The target is a C_GCAxxG_C_C family protein.

Target sequence: MRTNEAKNKARIYFGSGYNCAESVLLAIAEDVLKVKHDLIPKIATGFGGGISRQGCICGAVSGAIMGLGLKYGRSSPEELRARTYNRVEEFLRQFRGKHGSLICKELCGCDLSTIEGIRKFRDENVHAEKCTSFVSTAVKIFTILINEIPSEKNSTPIAYEENVRKQDREPKK

Starting minibinder sequence: MSKEARKKVEENIKFLASLMKGKAKETFLYIAEREIDDLLFAIIAEHYAKKVRKAKDKKEIRRLLKEALRTVIALRQI

Co-folded model of the target and the binder:
């Protein structure tokens, strides 16, 4: 799916009532990765409003990180983390470069855990004027990263070191 | 949420809704049904119930009810 189509899907989800984390994860999972699962977007729900409206990490960022986990994550400690961590690091660098922060409260300018913050969020139209952009950016960066990161065959010494350790730690029986 | 805390939220919802009319009332109750266990919703409902009880005239009550509805609509976006 093209980057513009995935961004549009995330904006549609966001406008239909999903929170920023749910919207990003849903678009990434179903529309980019073609993954459907009963736990999606459930696992993202708690990350809205910067983690349950506490103004911490932006939910669009959290949703994209979960999306990177879907493609590159591991199911056991013997599997490699580097391809996931490297992509998350680059995602954060690009998102911070575009918007100046990773923190919901800083990005929105509202304390969403308070009545005053909810009223400011509404009065300044932060959902449409700011959060929609964060949602769009998160999906865009995700799409770029899954298409442009070199294969692990050309990876750093860290990947080599982990491969050697795995071979050394599997004794013959 | 405790049974006692939930009862208080229900009382505040009923009070505010009793002063609303038509579509505004329907929208408020629709939201309340879905958000009744949300702690911030409970705080918002109590805040406006207290303000409405202290309001001096019907104009201020209408303003507060409109603000309460707009605030809980915004809450659902987050």
């Amino acid at each position: 799916m093209r980057t513009n189509e995935a961004k549009n899907k995330a904006r549609i989800y966001f406008g239909s009532g999903y929170n920023c984390a749910e919207s990003v994860l849903l678009a990434i999972a179903e529309d980019v990765l073609k993954v459907k699962h009963d736990l999606i977007p459930k696992i993202a729900t708690g990350f809205g409003g910067g983690i349950s409206r506490q103004g911490c990490i932006c939910g669009a960022v959290s949703g994209a990180i979960m999306g990177l986990g879907l493609k590159y994550g591991r199911s056991s400690p013997e599997e490699l983390r580097a391809r996931t961590y490297n992509r998350v690091e680059e995602f954060l660098r690009q998102f911070r470069g575009k918007h100046g922060s990773l923190i919901c409260k800083e990005l929105c300018g509202c304390d969403l855990s308070t009545i005053e913050g909810i009223r400011k969020f509404r009065d300044e139209n932060v959902h449409a004027e700011k959060c929609t952009s964060f949602v769009s950016t998160a999906v865009k960066i995700f799409t770029i990263l899954i298409n442009e990161i070199p294969s692990e065959k050309n990876s750093t010494p860290i990947a080599y070191e982990e491969n050697v350790r795995k071979q050394d730690r599997e004794p013959k029986k | 949420m405790s049974k006692e805390a939930r009862k208080k939220v229900e009382e505040n919802i009923k009070f505010l809704a009793s002063l609303m009319k038509g579509k505004a009332k329907e929208t408020f109750l629709y939201i309340a049904e879905r958000e009744i266990d949300d702690l911030l919703f409970a705080i918002i409902a109590e805040h406006y119930a207290k303000k409405v009880r202290k309001a001096k005239d019907k104009k201020e009550i209408r303003r507060l009810l409109k603000e309460a509805l707009r605030t809980v609509i915004a809450l659902r976006q987050i």

All structures and binding effects described here are computational predictions, and none has been measured.

The first mutant carries E67H, in helix 4 of the binder, where E67 rests against target R119 and forms a salt bridge with it. With E67H, the binder is predicted to bind about as tightly, and the starting design remains the incumbent. H67 trades the salt bridge for a backbone hydrogen bond to target R122, which may offset the loss.

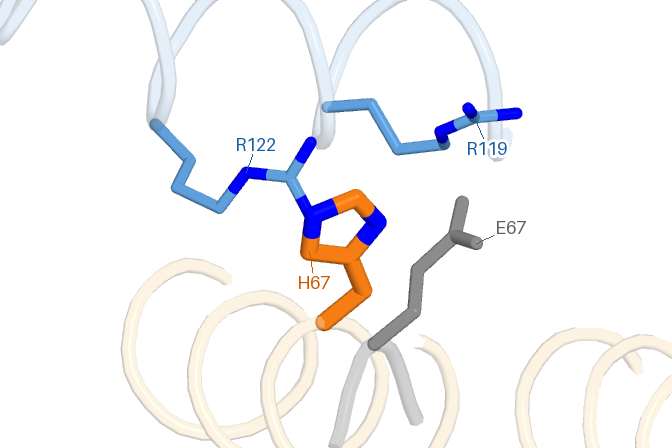
E67H beside target R119 and R122, with the old side chain in gray, the new one in orange and target residues in blue. In every panel, a dashed line is a polar contact in that particular model; only those that persist from model to model count as bonds in the text.

In helix 3, binder Y48 only grazes target R119. Y48T yields a binder expected to grip the target about as firmly as the incumbent, and it is not kept. T48 has no lasting target contact, binder L40 loses target T114 and I118, and binder H47 loses target I115. The contacts do not explain why these losses cost so little.

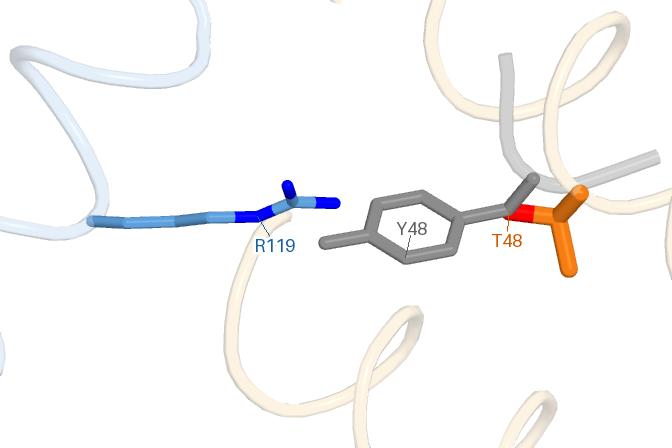
Y48T, shown with target R119.

Consider L40M, which replaces a helix 3 leucine lying against target S113, T114 and I118. Predicted affinity is raised, and this mutant becomes the incumbent. M40 touches target S113 and I118, while binder I78 gains contact with I118. The flexible, unbranched methionine may fit this surface more easily than leucine.

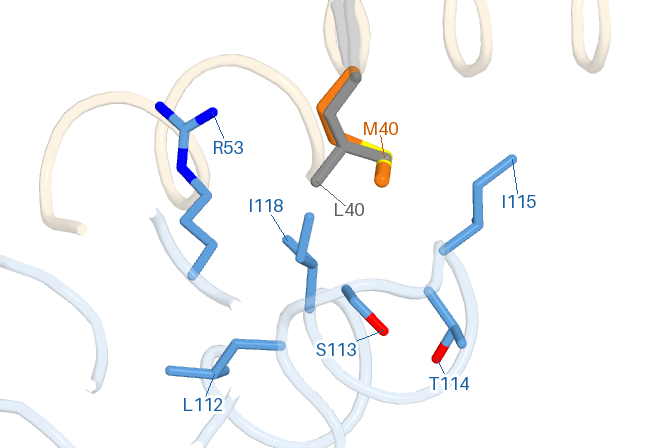
L40M among target R53, S113, T114 and I118.

M40H/E67Y alters both the methionine on target S113 and I118 and the glutamate paired with target R119. Modelled binding by this mutant trails that of the incumbent. H40 leans on target R53 and hydrogen-bonds to it, Y67 scarcely reaches target R122, and binder I43 loses target I115. Lost nonpolar packing and the lost salt bridge could each contribute, but their effects are not separated.

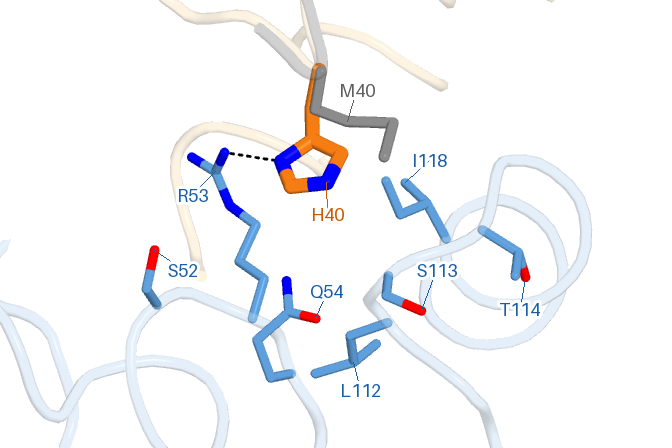
M40H among target R53, S113, T114 and I118.

I43R/Q77T replaces binder I43, which contacts target I115 from helix 3, and binder Q77, which contacts target H127 from helix 4. The double change boosts computed affinity and is carried forward. R43 hydrogen-bonds to the backbone of target S113, and T77 lightly brushes target F121 and H127. The new hydrogen bond is a plausible source of the gain, although neither change is tested alone.

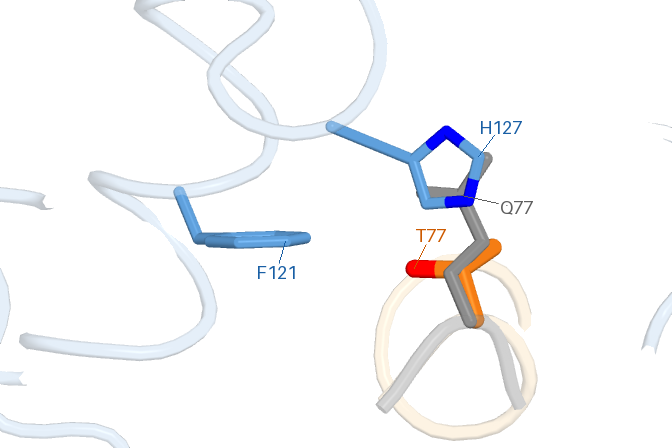
Q77T, shown with target F121 and H127.

R43M/A74V exchanges the arginine bonded to the backbone of target S113 and a helix 4 alanine that sits against target R122. With these changes, the binder is predicted to bind less tightly. M43 hardly meets target I115, and V74 lies against target F121. Elsewhere, binder M40, Y48 and T77 gain contacts with target I115, R122 and H127, respectively, but binder E67 loses its salt bridge to target R119 and binder I78 loses target R53. The losses may outweigh the gains, though neither change can be singled out.

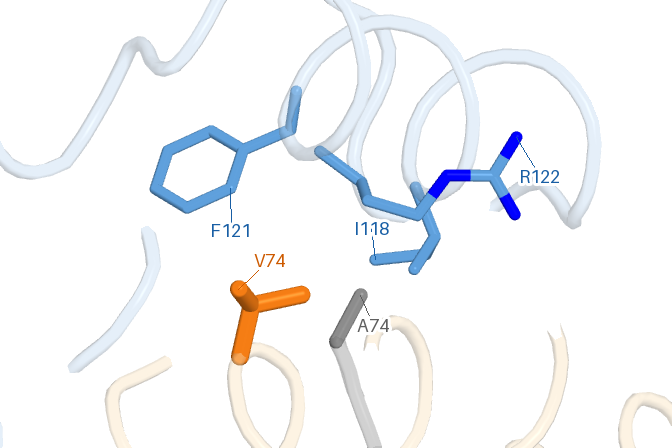
A74V beside target I118, F121 and R122.

In the incumbent, binder Y48 makes only glancing contact with target I115 and R119. Y48R yields a binder expected to grip the target far less firmly. R48 places a positive charge close to that of target R119. Repulsion is the likely cause, consistent with the earlier tolerance of an uncharged threonine here.

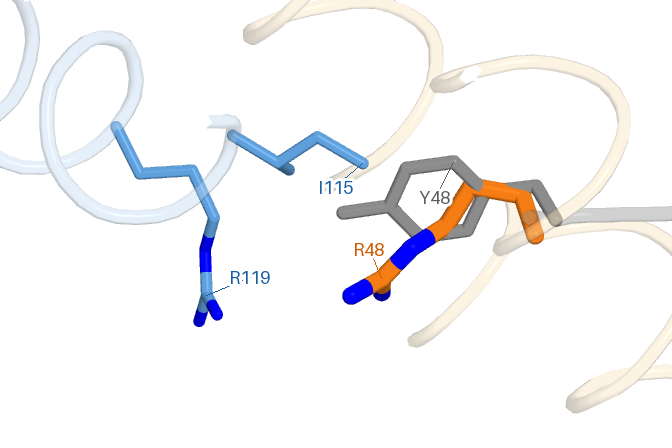
Y48R beside target I115 and R119.

Consider E67Q, at a glutamate that now rests on target R119 and forms salt bridges with both R119 and R122. Relative to the incumbent, predicted affinity is lowered. Q67 makes only a hydrogen bond to target R119. Glutamine is close to glutamate in size, so the missing charge probably accounts for the drop. E67H may have escaped this penalty because it displaced a bridge to R119 alone and added a backbone hydrogen bond.

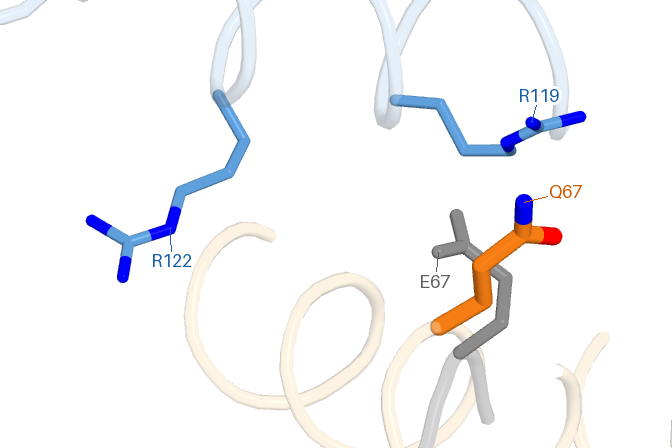
E67Q, shown with target R119 and R122.

M40N puts a short polar side chain in place of the methionine lying on target S113 and I118. Modelled binding by this mutant falls far behind that of the incumbent. N40 gives up that packing and hydrogen-bonds to target R53, much as histidine did. A polar link to R53 seems a poor substitute for covering the nonpolar I118.

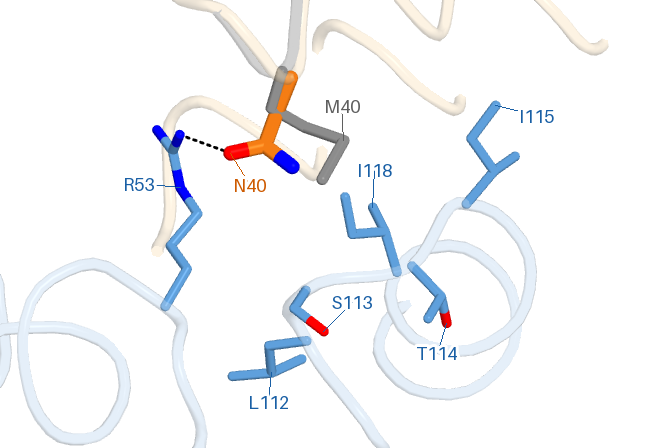
M40N among target R53, S113, I115 and I118.

M40W introduces a large aromatic ring at the same position, where methionine meets target S113 and I118. The change severely compromises computed affinity. W40 contacts target S113 and T114 but misses I118. Hydrophobicity alone appears insufficient, and the rigid ring may be unable to settle where leucine and methionine do.

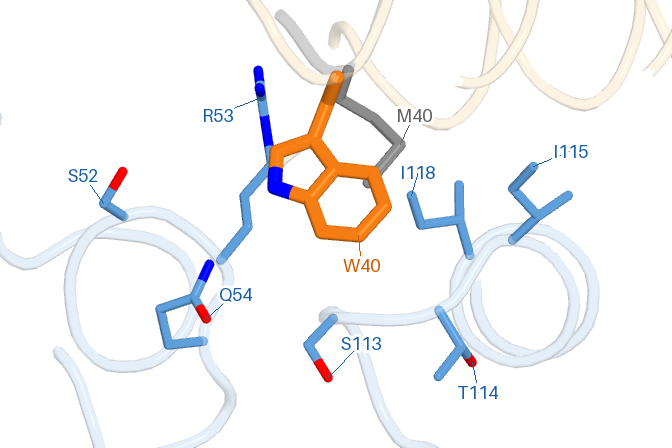
M40W among target R53, S113, T114 and I118.

T71W replaces a helix 4 threonine that hydrogen-bonds to target R122. With T71W, the binder is predicted to bind far less tightly. It cannot be placed reliably on the target, so no new contacts can be assigned. Tryptophan lacks the threonine hydroxyl and may be too bulky for this site.

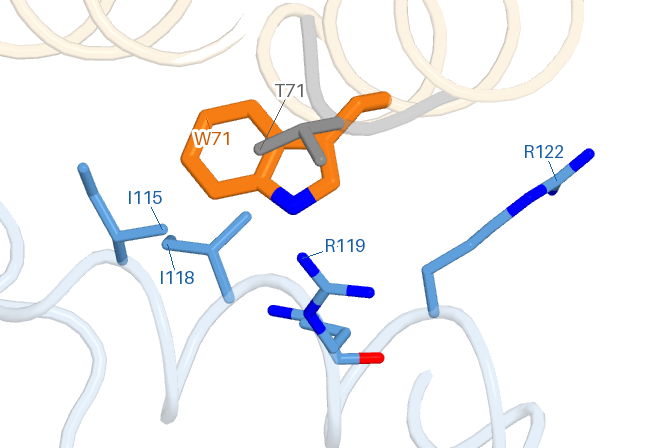
T71W beside target I115, I118, R119 and R122.

Binder D38 lies in a loop and forms a salt bridge with target R53. D38G yields a binder expected to hold the target less firmly than the incumbent does. G38 makes no persistent contact with the target. Loss of the charge pair is the simplest explanation, and glycine may also loosen the loop.

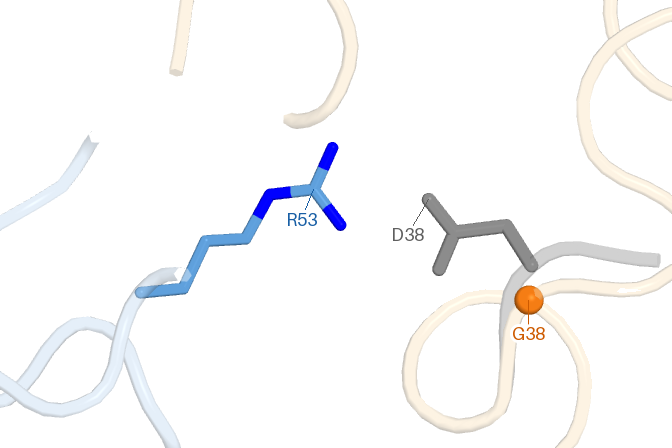
D38G, shown with target R53.

Consider I78L, at the binder's C-terminus, where isoleucine nestles against target R53, L112, I118 and F121. Predicted affinity is reduced. L78 touches the same residues, and binder T77 gains contact with target H127, so the contacts do not account for the decline. The branching of isoleucine may simply match this largely nonpolar patch better.

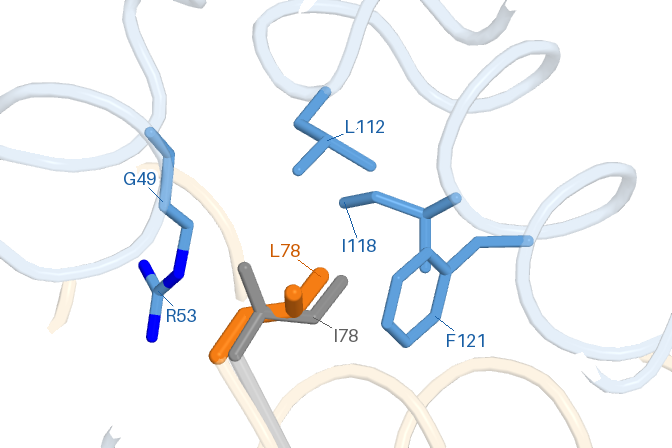
I78L among target R53, L112, I118 and F121.

D38E/I78R lengthens the acid paired with target R53 and puts a charge in place of the isoleucine on target R53, L112, I118 and F121. Modelled binding by this mutant trails that of the incumbent by a wide margin. Its position on the target is too uncertain to define contacts. Arginine is probably ill suited to a nonpolar patch bordered by target R53, but D38E may share the responsibility.

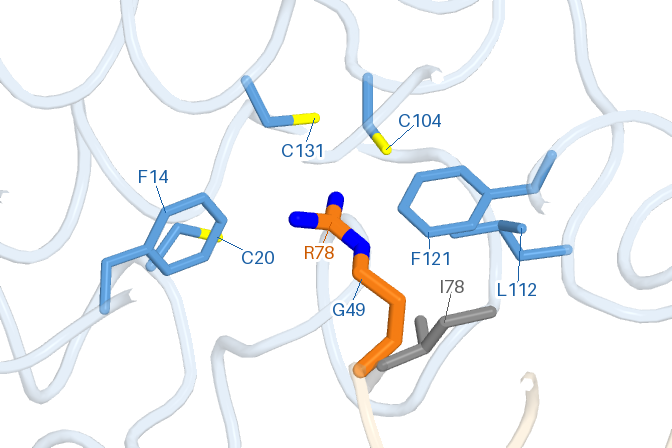
I78R, shown with target F14, G49, L112 and F121.

E67D shortens the glutamate that lies against target R119 and pairs with R119 and R122. The change boosts computed affinity, and this mutant becomes the incumbent. D67 keeps the salt bridges and adds a backbone hydrogen bond to target R122, while binder Y48 gains a hydrogen bond to target R119. The shorter acid may allow a closer approach without giving up the charge.

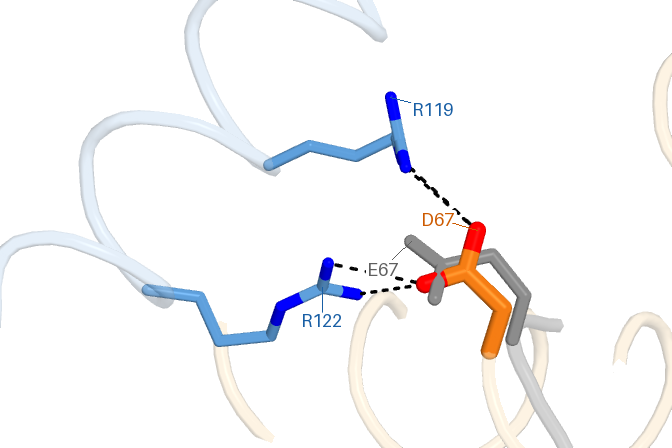
E67D beside target R119 and R122.

The best design overall carries L40M/I43R/E67D/Q77T. It is predicted to bind far better than the starting design, and its interface is modelled with confidence.

Final sequence: MSKEARKKVEENIKFLASLMKGKAKETFLYIAEREIDDLMFARIAEHYAKKVRKAKDKKEIRRLLKDALRTVIALRTI

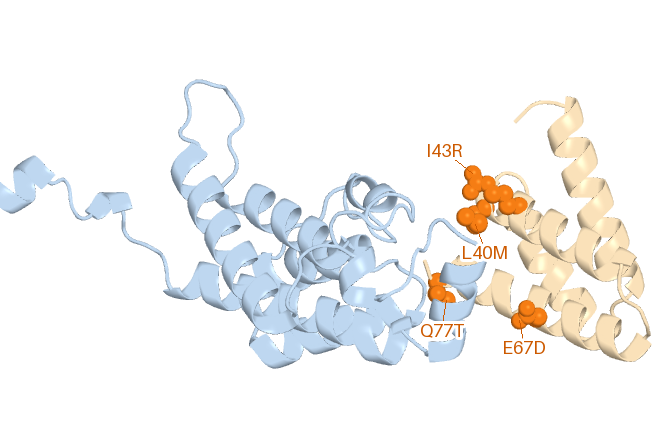
The whole final complex, with the target in pale blue, the binder in pale orange and side chains that differ from the start as orange spheres.

The predictions favor a binder that pairs acids with the target's arginines and covers the nonpolar surface between them. Binder D38 meets target R53, and an acid at binder position 67, preferably aspartate, meets target R119 and R122, supported by hydrogen bonds from binder Y48 and T71. For packing, they favor a flexible methionine at binder position 40, against target S113, T114 and I118, and isoleucine at position 78, against target R53, L112, I118 and F121. Binder I44 and H47 cover target I115, although neither is varied. Binder R43 and T77 are favored as a pair, with their separate contributions unresolved and no steady contact for R43 in the final model.

The predictions disfavor a positive charge at binder position 48, a polar or bulky aromatic side chain at 40 and tryptophan at 71. They also argue against removing the acid at 38, or at 67 once it engages both R119 and R122 of the target, and against replacing binder I78, even with leucine.